Q: What is the target?

A: It is a (2Fe-2S) ferredoxin domain-containing protein from Bacteroidota, possibly just one domain of it. The binder is a nanobody.

Target sequence: MNIKVCVGSSCHLKGSYDVIEVFKEILKKYDVEDLVDLQASFCLGFCSQGVTVKADDLDEPTVKQIGKDELFIHNVNKDNAEELFAKEIYPLLNLK

Starting nanobody: QVQLQESGGGLVQPGGSLRLSCAASGSISIIIEMGWYRQTPGNQRELVATIYNRGTIEYADSLKGRFTISRENAENTVYLQMNSLKPEDTAIYYCKYYLLGYTSGLGDYWGQGTQVTVSS

Computed backbone of the complex, before any changes:
Amino acid sequence: MNIKVCVGSSCHLKGSYDVIEVFKEILKKYDVEDLVDLQASFCLGFCSQGVTVKADDLDEPTVKQIGKDELFIHNVNKDNAEELFAKEIYPLLNLK
Amino acid sequence: QVQLQESGGGLVQPGGSLRLSCAASGSISIIIEMGWYRQTPGNQRELVATIYNRGTIEYADSLKGRFTISRENAENTVYLQMNSLKPEDTAIYYCKYYLLGYTSGLGDYWGQGTQVTVSS
């Protein structure tokens, strides 16, 4: 699985790097660093919706379960990142 | 609401064994980790053992080989098998879950504790 954090807008650059750092700690805390490739990405197409995070490179069972091959999460910040990860991304890692 | 219930504590002689259990109930979305902590009077709670959702296990170094953590996923239950018990193992044992509840949110959830007393 890839997690991409949008860094494309100057108005979001400081917020995006905070989100990246928080995700690094979340991946360690949830014991999933080896399952997730965390990346910075330019222009995910949603700059007006705050910091956008995309999950992609989903396995086939996950794509069938959610009916799409990627997931977008908007308005992510250091304060809500962990709850959004736990609700929206962590269940998709197919941990059995 | 999410509720944790410990059981299996009590009085045991040195060298004896106990098996603690902790069942989580309520509106649970996902469990990230389950664990056991213990506390003696005047001290902070200390880690005994934890198990992650993926099955990775961590023990306190001093307890390796005597204590075993396990789980039953179908029942949201974690166990602590305690063997070769010593008087210094006397403490209140707490289960802790790190989980996301549908209504109670993401965080640590603690049981009320079960007393373990190792004495002749």

Q: Where does the nanobody sit?

A: On a mostly helical surface, where the target's Tyr30, Leu35, Ala86, Tyr90, Pro91 and Leu95 lie among the charged Lys29, Asp31, Asp34, Glu82 and Lys87. All three CDR loops make contact. Numbering is sequential along each chain and follows no antibody scheme. Every structure and binding outcome here is a computer prediction, with nothing measured. Each variant is built on, and compared with, the best design so far, called the incumbent.

Q: What does Ile30Met do in CDR1?

A: Predicted binding is reduced. The binder's Ile30 rests against the target's Tyr90 and Pro91, whereas the methionine variant has no reliable pose. Methionine is also hydrophobic, so this spot may need isoleucine's compact, branched shape.

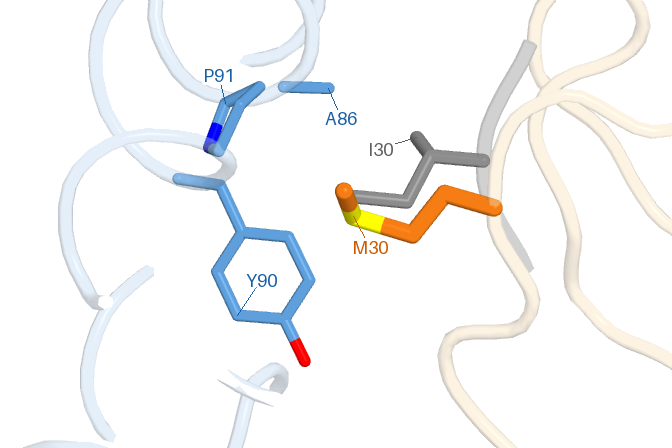
Ile30Met near the target's Ala86, Tyr90 and Pro91, with the old side chain in gray, the new one in orange and target residues in blue. Only one of the repeated predictions is pictured each time, with dashes for its possible hydrogen bonds; the discussion ignores those that don't recur across predictions.

Q: And Tyr98Gln in CDR3?

A: Predicted binding is sharply reduced. The binder's Tyr98 hydrogen-bonds to the target's Lys29 and Glu82 and lies against Lys29 and Tyr30. With glutamine, the complex cannot be modelled with confidence. An amide can form hydrogen bonds, but presumably lacks the reach and broad face of the tyrosine.

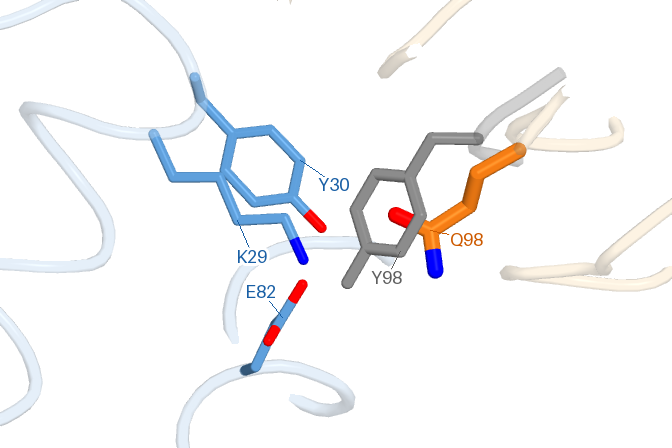
Tyr98Gln beside the target's Lys29, Tyr30 and Glu82.

Q: How does Ser29Tyr in CDR1 fare?

A: Predicted binding is improved. The serine has no consistent contact, while the tyrosine hydrogen-bonds to the backbone of the target's Lys87 and packs against Lys87 and Pro91. The larger side chain seems to bridge a gap that serine leaves open. This variant becomes the incumbent.

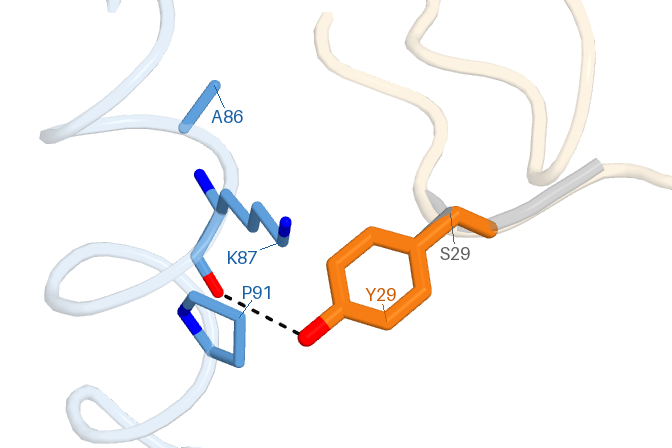
Ser29Tyr with the target's Ala86, Lys87 and Pro91.

Q: What about Ile30Leu?

A: It brings a large reduction in predicted binding. Leucine keeps contact with the target's Tyr90 but trades Pro91 for Ala86. The binder's Ile32 and Asn53 stop packing against Tyr90, although Asn53 gains a hydrogen bond to it, and Tyr52 loses its contact with the target's Asp31. Merely moving the side chain's branch point appears to unsettle the surrounding fit.

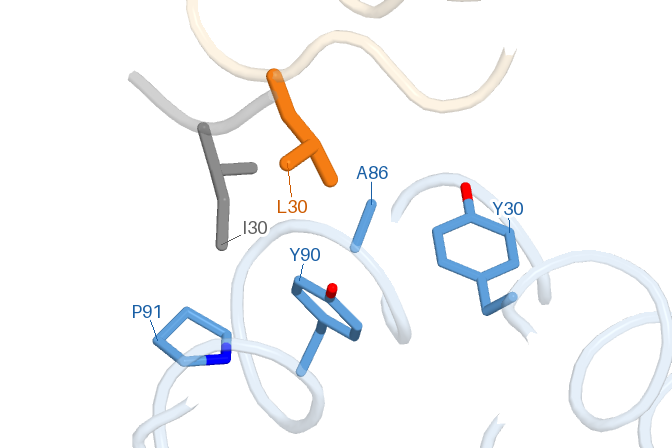
Ile30Leu among the target's Tyr30, Ala86, Tyr90 and Pro91.

Q: What happens with Leu106Gln in CDR3?

A: Predicted binding is reduced. The binder's Leu106 lies against the target's Glu82, Glu83 and Ala86, and glutamine keeps only Glu82 and Ala86. Elsewhere, the binder's Tyr29 lets go of Lys87, and Asn53 no longer packs against Tyr90. Despite the glutamates, the patch seems to suit a nonpolar group, which can cover their carbon stems and the alanine.

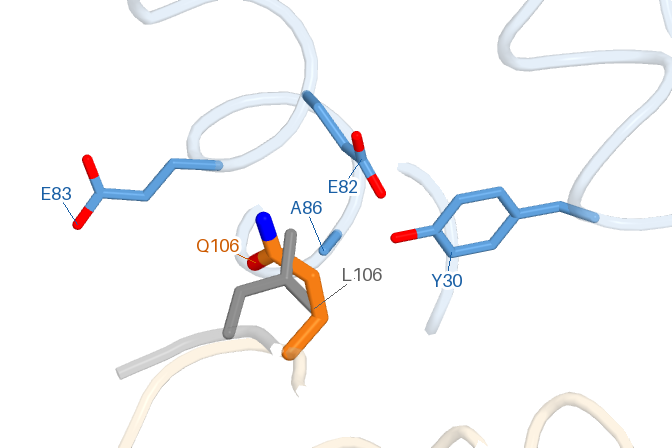
Leu106Gln near the target's Tyr30, Glu82, Glu83 and Ala86.

Q: And Tyr52Arg in CDR2?

A: Predicted binding is essentially unchanged. The tyrosine leans on the target's Asp31, while arginine only grazes Lys28, Lys29 and Asp31, forming no salt bridge. The binder's Arg54 and Thr56 lose their packing against Asp31, and Asn53 exchanges packing for a hydrogen bond at Tyr90. The ring looks dispensable, but the incumbent stays.

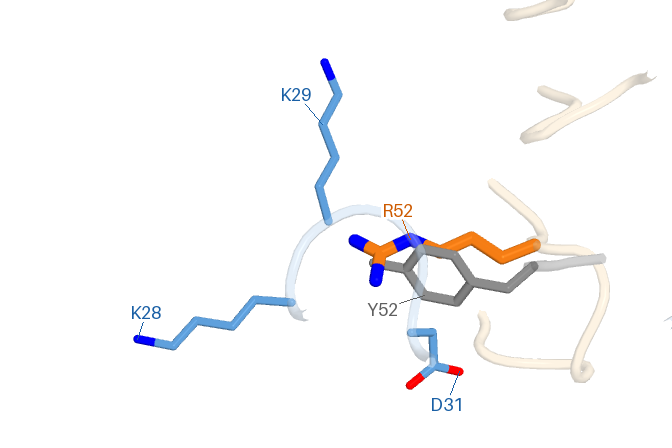
Tyr52Arg alongside the target's Lys28, Lys29 and Asp31.

Q: How does Tyr29Leu compare?

A: This substitution reduces predicted binding. The hydrogen bond to the target's Lys87 backbone goes, as does the packing against Lys87 and Pro91, and leucine finds no lasting contact in their place. Like serine, it is probably too short, and its side chain cannot donate a hydrogen bond.

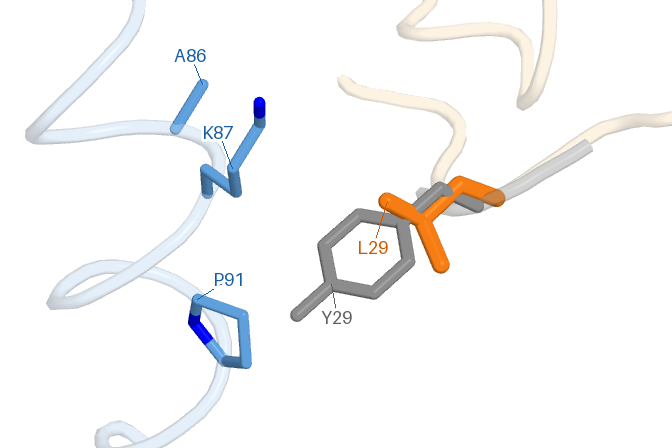
Tyr29Leu with the target's Ala86, Lys87 and Pro91.

Q: What does Ile30Arg give?

A: Predicted binding is greatly reduced. In place of isoleucine's fit against the target's Tyr90 and Pro91, there is no dependable pose. A long, charged side chain is probably a poor match for a nonpolar spot where even methionine and leucine fall short.

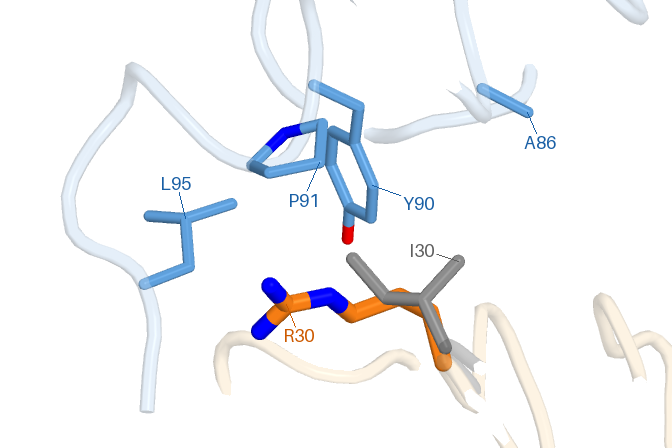
Ile30Arg near the target's Ala86, Tyr90, Pro91 and Leu95.

Q: And Tyr98Asn?

A: Predicted binding is heavily reduced, and the nanobody's placement becomes uncertain. Asparagine is shorter still than glutamine, so it is unlikely to link the target's Lys29 and Glu82 or cover Tyr30 as tyrosine does. Both amides suggest that polarity alone is not enough here.

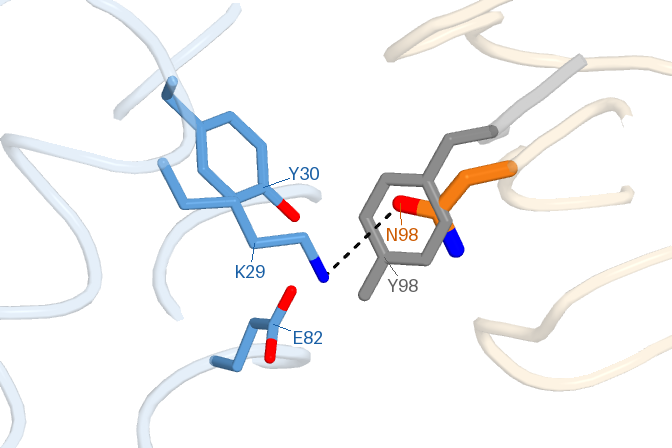
Tyr98Asn beside the target's Lys29, Tyr30 and Glu82.

Q: What is the result of Tyr52Glu?

A: A large reduction in predicted binding. The tyrosine's neighbor is the target's Asp31, so glutamate would bring like charges together. Repulsion would explain why glutamate does badly where arginine is tolerated, though the variant gives no trustworthy pose in which to check this.

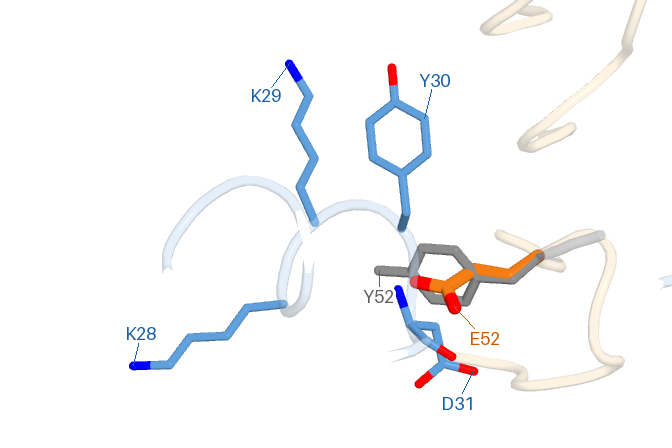
Tyr52Glu, with the variant laid onto the earlier design's pose, near the target's Lys28, Lys29, Tyr30 and Asp31.

Q: What about Asn53Lys in CDR2?

A: Predicted binding is improved, and this becomes the incumbent. Asparagine and lysine both rest against the target's Tyr90 and Leu95, so the contacts do not explain the gain. Lysine's longer carbon chain may simply cover those nonpolar surfaces better.

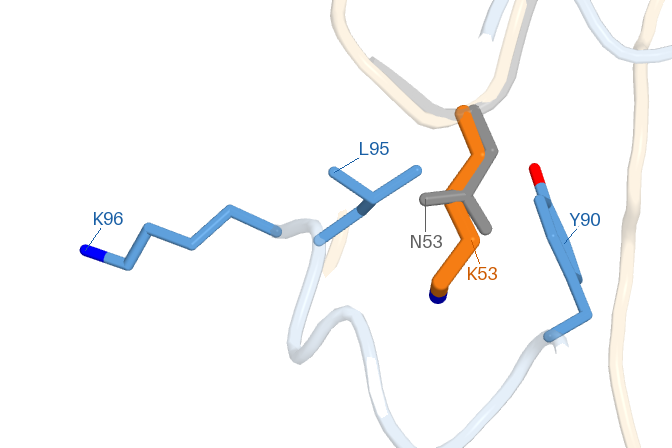
Asn53Lys with the target's Tyr90, Leu95 and Lys96.

Q: How does Ile31Trp in CDR1 do?

A: It improves predicted binding and is carried forward. Both isoleucine and tryptophan merely brush the target's Tyr90, so no new contact accounts for the result. The bulky ring might help shape the loop between the binder's Ile30 and Ile32, but that is conjecture.

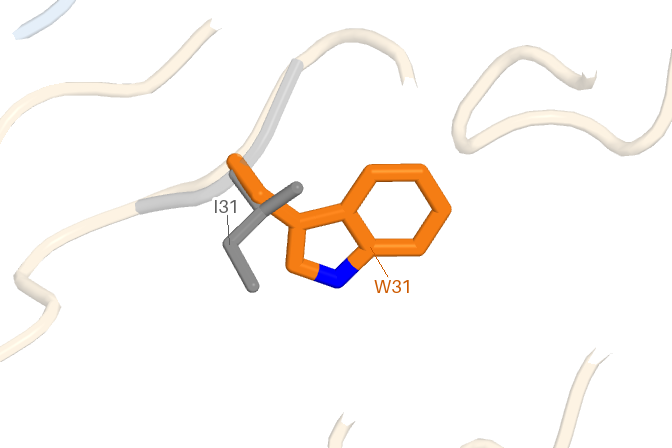
Ile31Trp, with no target residue close enough to be drawn.

Q: And Tyr52Lys?

A: Predicted binding is improved, giving a new incumbent. Tyrosine's contact with the target's Asp31 gives way to a hydrogen bond from lysine to the backbone of the target's Lys29. The binder's Leu106 picks up contact with Glu83, while Arg54 and Thr56 lose packing against Asp31, and Tyr98 against the target's Tyr30.

Q: Why would lysine differ from arginine there?

A: Positive charge alone seems insufficient, and the backbone hydrogen bond, which arginine does not make, may be the difference. The comparison is imperfect, because the arginine variant lacks Ile31Trp+Asn53Lys.

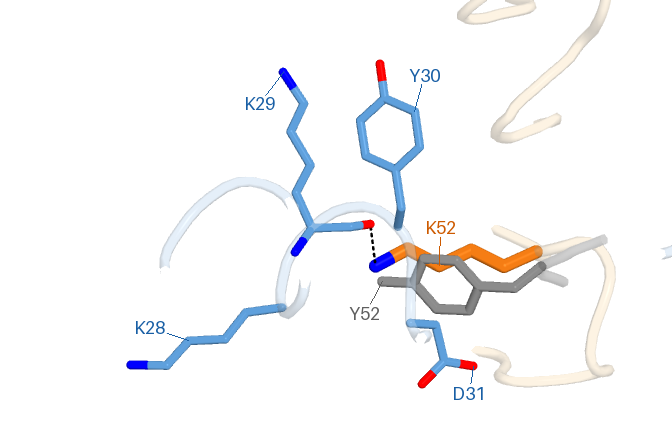
Tyr52Lys near the target's Lys28, Lys29, Tyr30 and Asp31.

Q: What does Thr56Lys do in CDR2?

A: Predicted binding is about the same. Threonine hydrogen-bonds to the target's Asp31, whereas lysine just lies against it. Attraction between the opposite charges may offset the lost bond, or that bond may contribute little. The incumbent keeps Thr56.

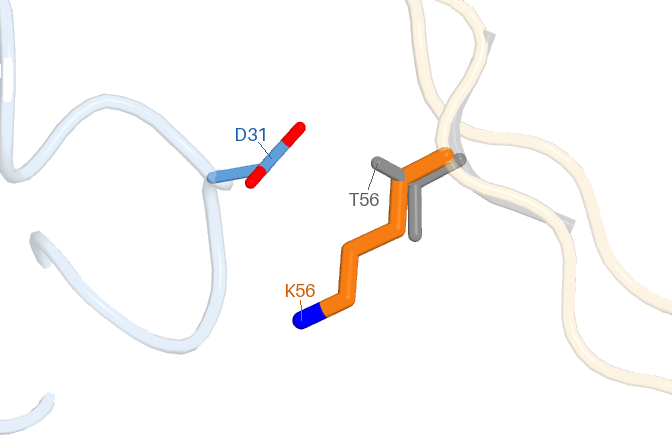
Thr56Lys next to the target's Asp31.

Q: What about Tyr29Trp?

A: It leaves predicted binding practically unchanged, so Tyr29 stays. Tryptophan retains the backbone hydrogen bond and the packing at the target's Lys87, but gives up Pro91. Set beside serine and leucine, this suggests that the position suits a large aromatic side chain able to donate a hydrogen bond.

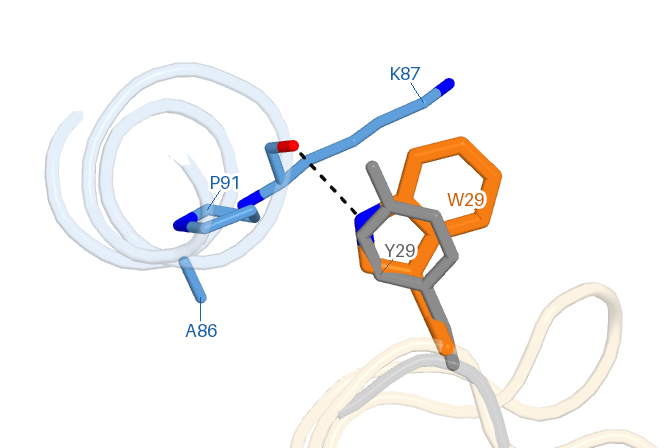
Tyr29Trp with the target's Ala86, Lys87 and Pro91.

Q: And Leu106Gly?

A: Predicted binding is strongly reduced. Leucine covers the target's Glu82, Glu83 and Ala86, while glycine hardly reaches Glu82. The binder's Tyr29 loses its hydrogen bond to Lys87, and both Tyr29 and Ile30 come away from Pro91. New contacts, from Ile32 to the target's Lys29 and from Lys52 to Asp31 and the Lys28 backbone, do not compensate. As with glutamine, the losses spread to CDR1, so leucine probably helps seat the whole nanobody.

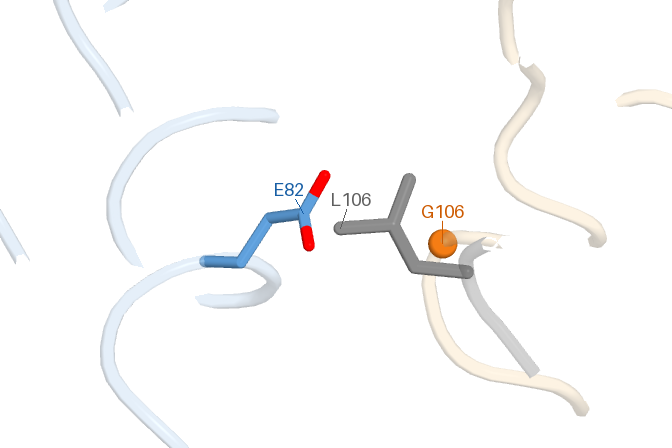
Leu106Gly, with the old binder laid onto the new pose, near the target's Glu82.

Q: Which design is best overall?

A: The one carrying Ser29Tyr+Ile31Trp+Tyr52Lys+Asn53Lys. Its predicted binding is greatly improved over the start, and its interface is modelled with confidence. In that model, the binder's Lys53 also touches the target's Lys96, and framework Arg71 hydrogen-bonds to the Lys96 backbone.

Final nanobody: QVQLQESGGGLVQPGGSLRLSCAASGSIYIWIEMGWYRQTPGNQRELVATIKKRGTIEYADSLKGRFTISRENAENTVYLQMNSLKPEDTAIYYCKYYLLGYTSGLGDYWGQGTQVTVSS

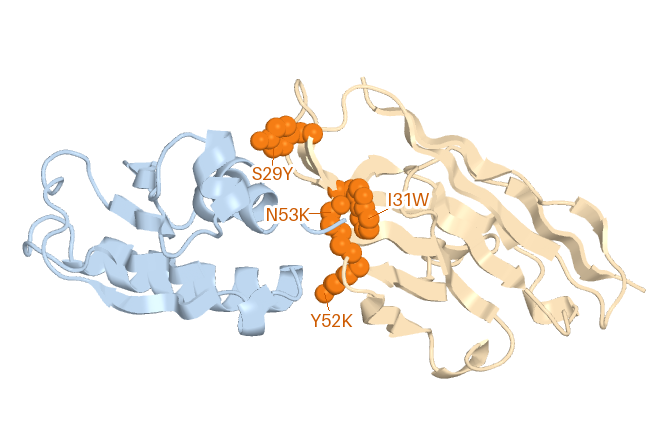
The whole final complex, with the target in pale blue, the binder in pale orange and side chains that differ from the start as orange spheres.

Q: What does this target want from a binder?

A: The predictions favor keeping three anchors in the binder: Ile30 against the target's Tyr90 and Pro91, Tyr98 linking Lys29 and Glu82, and Leu106 over Glu82, Glu83 and Ala86. They also favor tyrosine or tryptophan at binder position 29 to reach the Lys87 backbone, lysine at 52 to reach the target's Lys29 backbone, and lysine at 53 along Tyr90 and Leu95. Tryptophan is preferred at 31 for unclear reasons, and 56 accepts threonine or lysine.

The binder's Arg54 forms a salt bridge with the target's Asp34, Ile32 sits against Tyr30 and Tyr90, and Leu100 against Glu83, Ala86 and Lys87. No variant changes these three, so their importance is untested.

Q: And what should the binder avoid?

A: The predictions disfavor methionine, leucine or arginine at position 30, the amides glutamine and asparagine at 98, and glutamine or glycine at 106. They also count against serine or leucine at 29, and against glutamate at 52, beside the target's Asp31.